Researcher: The target is a DUF3310 domain-containing protein from an unclassified Mesorhizobium, possibly just one domain: MTSKQESKWTAFAAKVAAHIRDYVIPQYGDEGEEPAQEYDARDCVEQSKRYLARFGKSQRPGEEHRDLLKAAHWIQKAFDRLPEKRNG

The starting design is a 91-residue minibinder: SAARRRKRKQSNMLAYQARDIARDMGIPVDVRIDEDYNVSLVFEISPDLRVRIRFRVDDEARVFLVSATPTAEAARILHDLPFPFEIHLDQ

Backbone model:
Amino acid sequence: MTSKQESKWTAFAAKVAAHIRDYVIPQYGDEGEEPAQEYDARDCVEQSKRYLARFGKSQRPGEEHRDLLKAAHWIQKAFDRLPEKRNG
Amino acid sequence: SAARRRKRKQSNMLAYQARDIARDMGIPVDVRIDEDYNVSLVFEISPDLRVRIRFRVDDEARVFLVSATPTAEAARILHDLPFPFEIHLDQ
């Protein structure tokens, strides 16, 4: 039986995946094609921070949810790009 | 070179953000990055209104706004772009 917190995370992850499929890939391409492929983990963290800093400042409908989805995607990229060994 | 790499990263991220905000606004944008990594944007607000915004990227990868169409629409776009820039308008 999956906990309530895990279920909420799974539902959110599905929204991030849909954002990637429907918004990100059509505009920027997939892995290996997108301009952001050159960015390291720190670059990706900074980009996530920019979307979080914008959160709540726009009056466009849906912008707050999109900012959270965009920030989450950049966090996932940062996580995947961390070096296996920290401060060698 | 490291300076060219940093400038390229900044110009590509600026282009990314411009396309991203244009998509959120539901309007077309033309984004051009030149050989010096400067970024030119043309937002097609309506058939009768185009907003042109130009940025320079220096060797330290700092981003400067150097010109913008003097309209409320341009001010809104610049307010909503989620990246830092300095204002250094062309004379």
């Amino acid at each position: 039986m999956t906990s309530k917190q895990e279920s909420k995370w799974t539902a959110f992850a599905a929204k991030v995946a849909a954002h990637i499929r429907d918004y990100v890939i059509p505009q920027y391409g997939d892995e290996g094609e997108e301009p952001a492929q050159e960015y390291d983990a720190r670059d990706c963290v900074e980009q996530s921070k920019r979307y979080l800093a914008r959160f709540g400042k726009s009056q466009r409908p849906g912008e707050e949810h999109r900012d959270l989805l965009k920030a989450a995607h950049w966090i996932q990229k940062a996580f995947d790009r961390l070096p296996e060994k920290r401060n060698g | 070179s490291a300076a060219r790499r940093r400038k390229r990263k900044q110009s590509n991220m600026l282009a990314y953000q411009a396309r991203d905000i244009a998509r959120d606004m539901g309007i077309p944008v033309d984004v051009r990055i030149d050989e010096d990594y400067n970024v030119s944007l043309v937002f097609e607000i309506s058939p009768d209104l185009r907003v042109r915004i130009r940025f320079r990227v220096d060797d330290e990868a700092r981003v400067f706004l150097v010109s913008a169409t003097p309209t409320a629409e341009a001010a809104r776009i610049l307010h909503d772009l989620p990246f830092p820039f300095e204002i250094h308008l062309d004379q």

Where do they meet?

Modeller: The binder's first helix runs from the target's acidic Glu38 and Asp43, across Tyr39, Tyr28, Tyr51 and Tyr23, to its basic Arg54, Arg66 and Lys70. The second helix meets target Arg50, Arg54 and Arg60. All structures and binding outcomes here are computed predictions, not measurements.

Researcher: The first round changes binder Gln17 to Leu and Arg19 to Lys. They hydrogen-bond to target Tyr51 and Gln27, respectively. Does the hold weaken?

Modeller: No, the predicted hold is firmer, and both are kept. Leu17 rests against target Gln47, Arg50 and Tyr51, while Lys19 only grazes the target. Nonpolar packing may help, but the credit is shared.

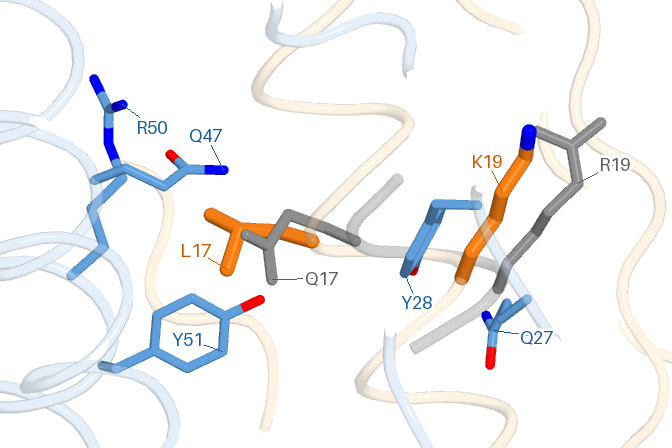
Gln17 to Leu and Arg19 to Lys near target Gln27, Arg50 and Tyr51, with old side chains gray, new ones orange and target residues blue. Here and below, any dashes link polar atoms that lie close in one sampled model; the description keeps to bonds found in a majority of the models.

Researcher: Suppose Lys9 to Arg and Ile21 to Asp were present. Lys9 forms a salt bridge with target Asp43, and Ile21 touches target Arg54. A poorer binder?

Modeller: Yes, predicted to be poorer, so both are dropped. The model cannot place this variant reliably, leaving the cause unclear.

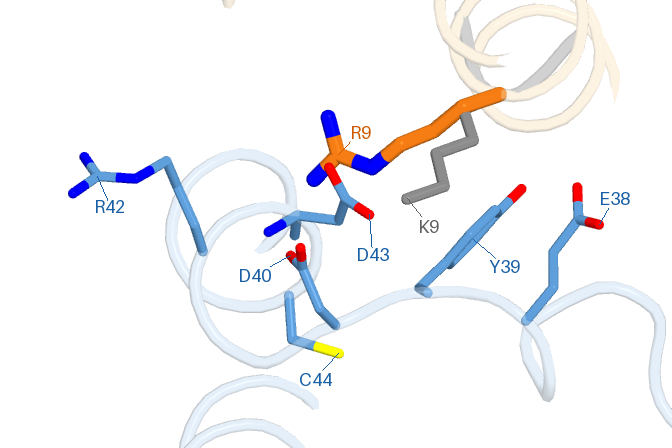
Lys9 to Arg, overlaid on the earlier pose, near target Tyr39, Asp40 and Asp43.

Researcher: Would Leu17 to Phe, at that contact with target Gln47, Arg50 and Tyr51, be a step backward?

Modeller: More like standing still in predicted binding, so Leu stays. The ring trades target Gln47 for Arg54, apparently an even exchange.

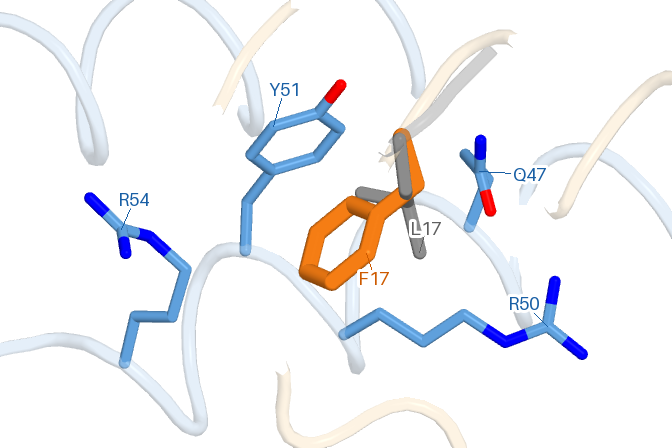
Leu17 to Phe beside target Gln47, Arg50, Tyr51 and Arg54.

Researcher: Pro84, in the second helix, just brushes target Arg50. True or false: Pro84 to Met would favor binding.

Modeller: True, as modelled, and it is kept. Met84 lies against target Arg50, Tyr51 and Arg54, with a backbone hydrogen bond to Arg50. Its long, flexible side chain probably reaches surface that proline cannot.

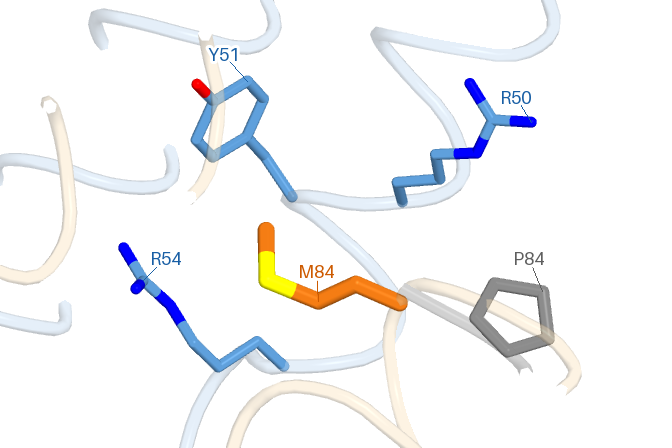
Pro84 to Met near target Arg50, Tyr51 and Arg54, with the old binder overlaid on the new pose.

Researcher: Neighboring Phe83 leans on target Lys57. With Phe83 to His, is the binder less sticky?

Modeller: No, equally sticky in the prediction, so Phe stays. Histidine keeps that contact, suggesting either ring serves.

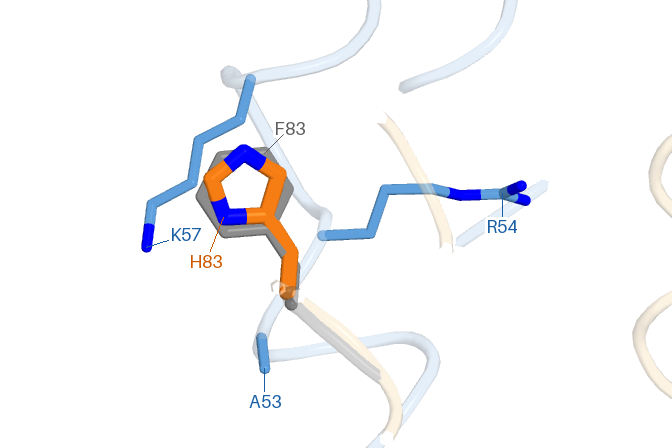
Phe83 to His near target Ala53, Arg54 and Lys57.

Researcher: Binder Asn12 skims target Glu38 and Tyr39, while binder Arg23 touches target Tyr23 and hydrogen-bonds to Gln27. Would Asn12 to Gly with Arg23 to His hold more firmly?

Modeller: Yes, the predicted grip tightens, and both carry forward. His23 retains only target Tyr23, and Gly12 makes little contact. Binder Gln10 gains a hydrogen bond to target Arg50, so the benefit may be indirect.

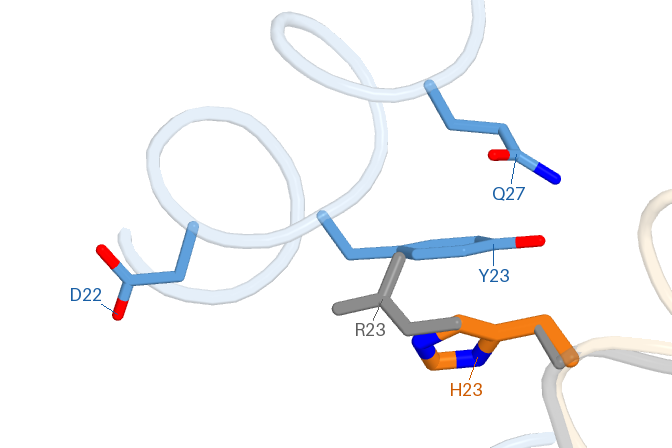
Arg23 to His near target Asp22, Tyr23 and Gln27.

Researcher: Asp24 forms salt bridges with target Arg54, Arg66 and Lys70, and loop residue Phe85 touches target Arg50. Do Asp24 to Pro and Phe85 to Tyr reduce the hold?

Modeller: Yes, the predicted hold is reduced, and neither stays. Pro24 loses those bridges and may strain the helix, though Tyr85, now against target Ala53 and Lys57, could contribute.

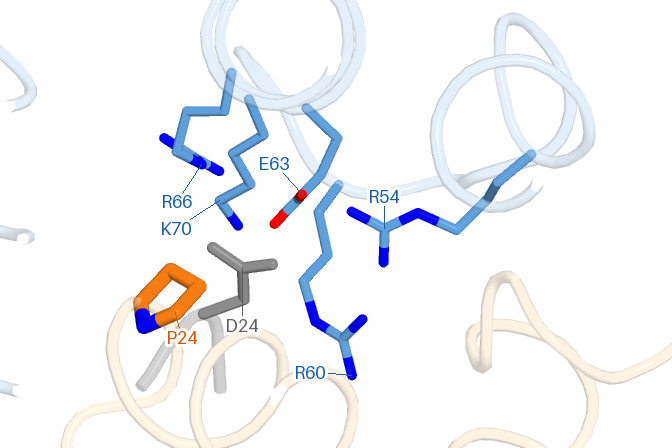
Asp24 to Pro near target Arg54, Arg66 and Lys70.

Researcher: Suppose we have Arg8 to Lys and Ile21 to Val. Arg8 pairs with target Glu38, and Ile21 now only grazes target Arg54. Is the binder poorer?

Modeller: Yes, poorer by prediction, and both are discarded. Their contacts persist and don't explain it, although binder Asp20 loses its salt bridge to target Lys70.

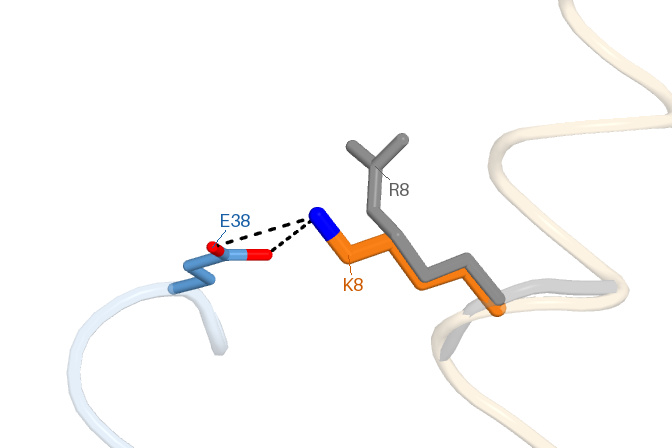
Arg8 to Lys beside target Glu38.

Researcher: Met84 covers target Arg50, Tyr51 and Arg54, and Phe85 touches that Arg50 too. Are Met84 to Phe and Phe85 to Pro a step backward?

Modeller: Predicted binding stands about still, so the running best is unchanged. Neither new residue keeps steady contact. Gains elsewhere, including a salt bridge from binder Lys9 to target Asp40, may compensate.

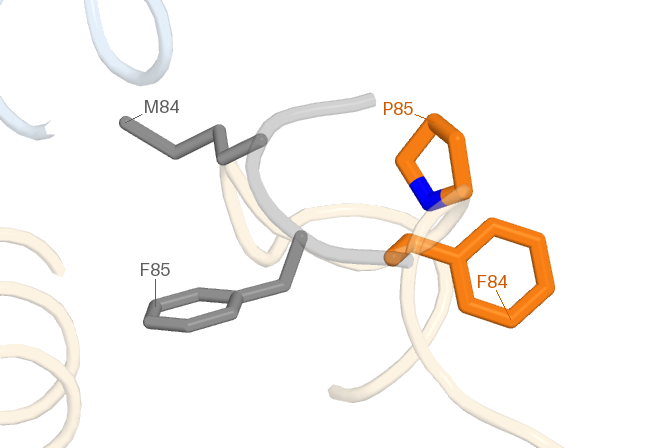
Met84 to Phe and Phe85 to Pro, with the old binder overlaid on the new pose and no target residue close enough to draw.

Researcher: Binder Tyr16 sits against target Tyr28 and Trp74. True or false: Tyr16 to Leu would favor binding.

Modeller: False; it is predicted to disfavor binding, so Tyr stays. Leucine still touches both, plus target Glu33 and Pro35, but a broad ring probably suits these aromatic neighbors better.

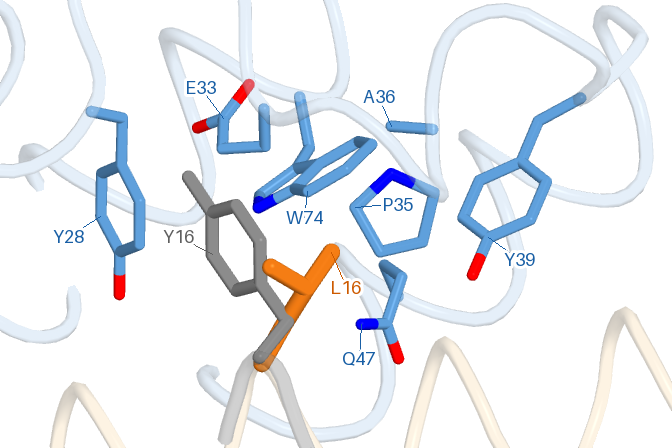
Tyr16 to Leu near target Tyr28, Pro35 and Trp74.

Researcher: Binder Met13 nestles against target Tyr39, Asp43 and Gln47. Does Met13 to Leu make it less sticky?

Modeller: Yes, less sticky as modelled, so Met stays. Leucine loses target Asp43, and binder Leu17 loses target Tyr51. A branched side chain may fit less well here.

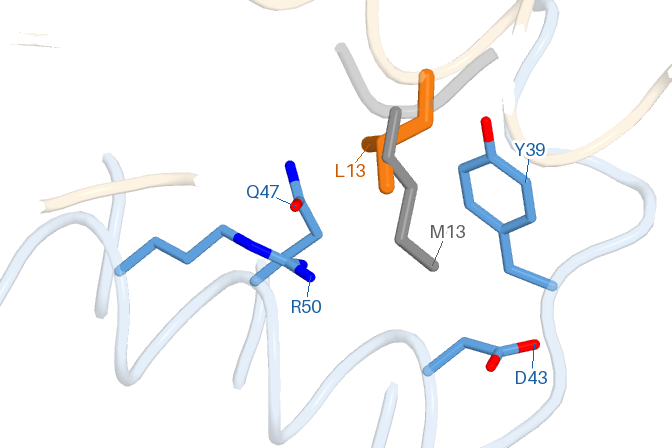
Met13 to Leu near target Tyr39, Asp43 and Gln47.

Researcher: Would Ile21 to Leu, at that faint contact with target Arg54, hold more firmly?

Modeller: Yes, more firmly in the prediction, and it is kept. Leu21 only skims target Arg54 and Arg60, but binder Met13 gains target Trp74 and binder Phe83 gains target Arg54. Leucine may seat the helix better.

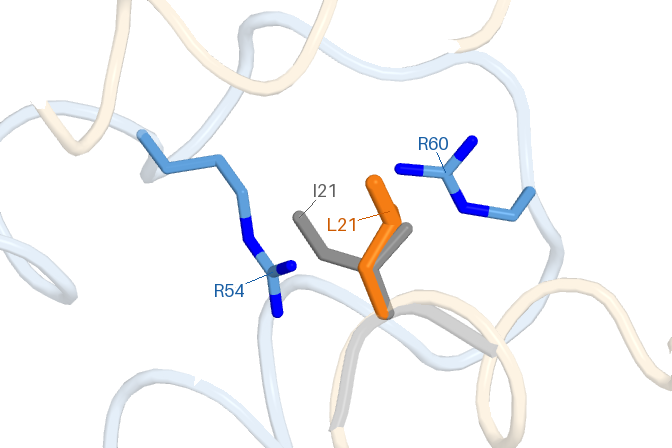
Ile21 to Leu near target Arg54 and Arg60.

Researcher: Binder Lys9 lies against target Tyr39 and pairs with Asp43. Does Lys9 to Ala loosen the hold?

Modeller: Yes, the predicted hold is far weaker, so Lys stays. Ala9 touches only target Glu38, the pose shifts, and binder Arg8 loses its salt bridge. Lysine seems to anchor this end.

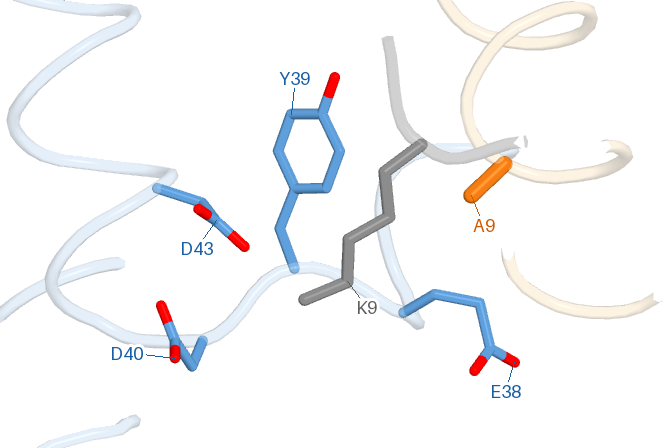
Lys9 to Ala near target Glu38, Tyr39, Asp40 and Asp43.

Researcher: Suppose Pro82 to Gly were present, in the second helix, where the proline now has no steady target contact. A poorer binder?

Modeller: No, a better one by prediction, and it carries forward. Glycine makes no steady contact either, but binder Met13 and Tyr16 gain hydrogen bonds to target Gln47 and Glu34. Added flexibility may let the binder settle differently.

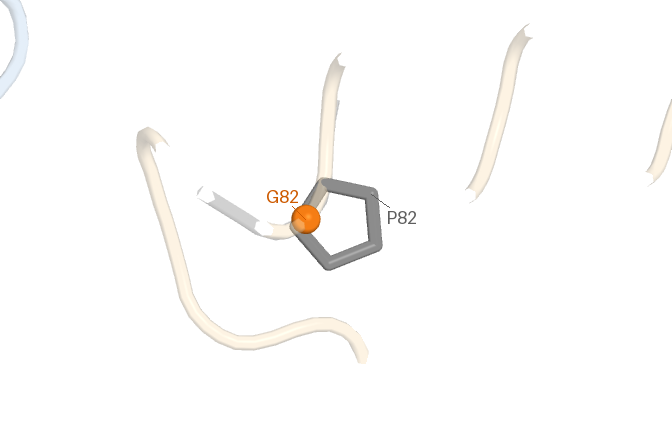
Pro82 to Gly, with no target residue close enough to draw.

Researcher: Lys9 now bridges target Asp40 and Asp43, and Leu17 touches target Gln47, Arg50 and Tyr51. Would Lys9 to Glu with Leu17 to Phe be a step backward?

Modeller: Yes, predicted binding worsens greatly, and both are dropped. Glu9 puts negative charge near target Glu38 and Asp43. Phe17 keeps leucine's partners and was neutral alone earlier, so charge reversal is the likelier cause.

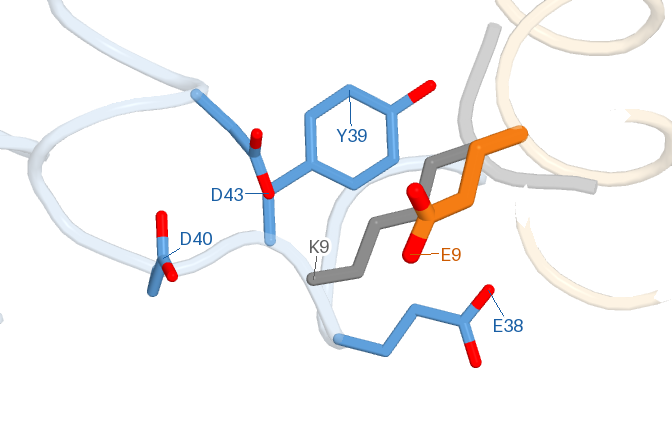
Lys9 to Glu near target Glu38, Tyr39, Asp40 and Asp43.

Researcher: Lys19 rests on target Tyr28, and Leu21 skims target Arg54 and Arg60. True or false: Lys19 to Arg with Leu21 to Ile would favor binding.

Modeller: False; these reversions strongly disfavor predicted binding and are discarded. Arg19 still touches target Tyr28, while Ile21 grazes only Arg54. That fits leucine's earlier advantage, but the contacts don't explain so large a drop.

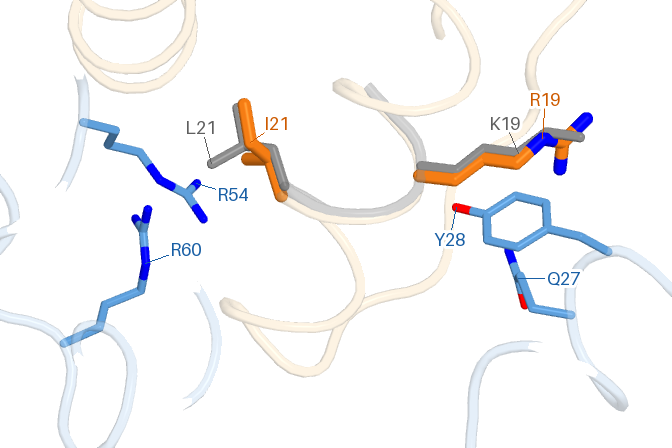
Lys19 to Arg and Leu21 to Ile near target Tyr28, Arg54 and Arg60.

Researcher: Binder Asp20 hydrogen-bonds to target Tyr23, Tyr28 and Tyr51 and touches Lys70. With Asp20 to Gly, is it less sticky?

Modeller: Yes, less sticky in the model, so Asp stays. Only a backbone hydrogen bond to target Tyr28 remains. The tyrosine hydroxyls probably favor a carboxylate partner.

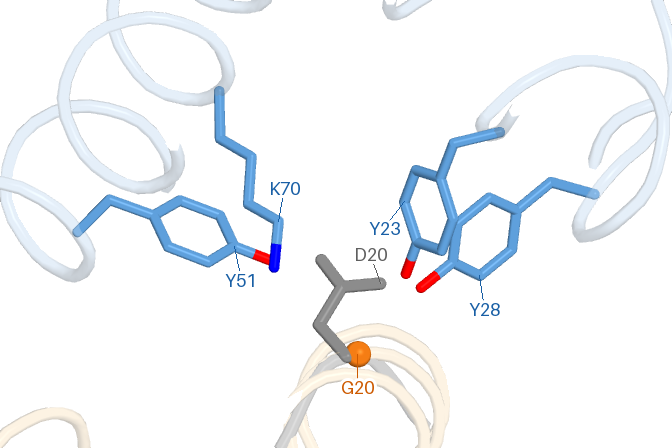
Asp20 to Gly near target Tyr23, Tyr28, Tyr51 and Lys70.

Researcher: Would Lys9 to Asp with Leu17 to Gln hold more firmly? The lysine pairs with target Asp40 and Asp43, and the leucine covers target Gln47, Arg50 and Tyr51.

Modeller: No, far less firmly by prediction, and neither is kept. Asp9 merely brushes target Glu38, and Gln17 swaps packing for a hydrogen bond to target Tyr51. Lost salt bridges and lost packing could both contribute.

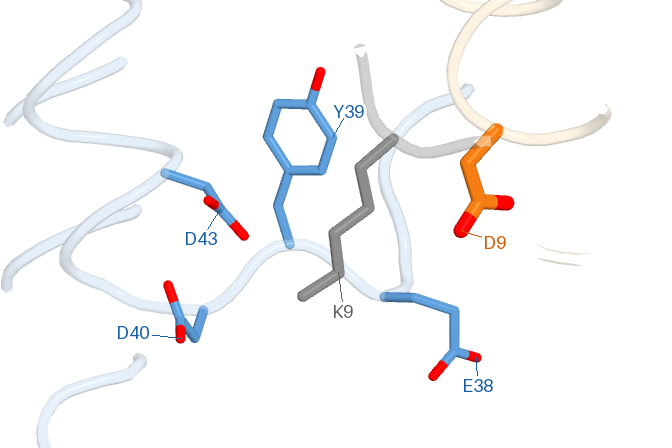
Lys9 to Asp near target Glu38, Tyr39, Asp40 and Asp43.

Researcher: Which design is best overall?

Modeller: The one combining Asn12 to Gly, Gln17 to Leu, Arg19 to Lys, Ile21 to Leu, Arg23 to His, Pro82 to Gly and Pro84 to Met. It is predicted to bind far better than the start, with a confidently modelled interface: SAARRRKRKQSGMLAYLAKDLAHDMGIPVDVRIDEDYNVSLVFEISPDLRVRIRFRVDDEARVFLVSATPTAEAARILHDLGFMFEIHLDQ

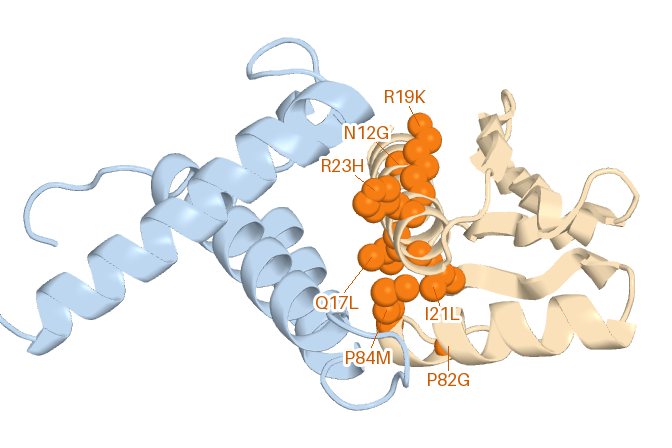
The final complex, with the target pale blue, the binder pale orange and side chains differing from the start as orange spheres.

Researcher: What does this target want from a binder?

Modeller: The predictions favor a helix that complements its charges and covers its aromatics. Binder Arg8 and especially Lys9 face the target's acidic patch. Between the charged ends, flexible Met13, aromatic Tyr16 and nonpolar Leu or Phe at 17 supply packing. Binder Asp20 meets the target's tyrosines, and Asp24 its basic cluster, though Asp24 is never changed alone. Leu21, Gly82 and Met84 each improve on their predecessors, the first two probably indirectly.

The predictions argue against alanine or an acid at binder position 9, leucine at 13 or 16, glycine at 20 and, less certainly, proline at 24.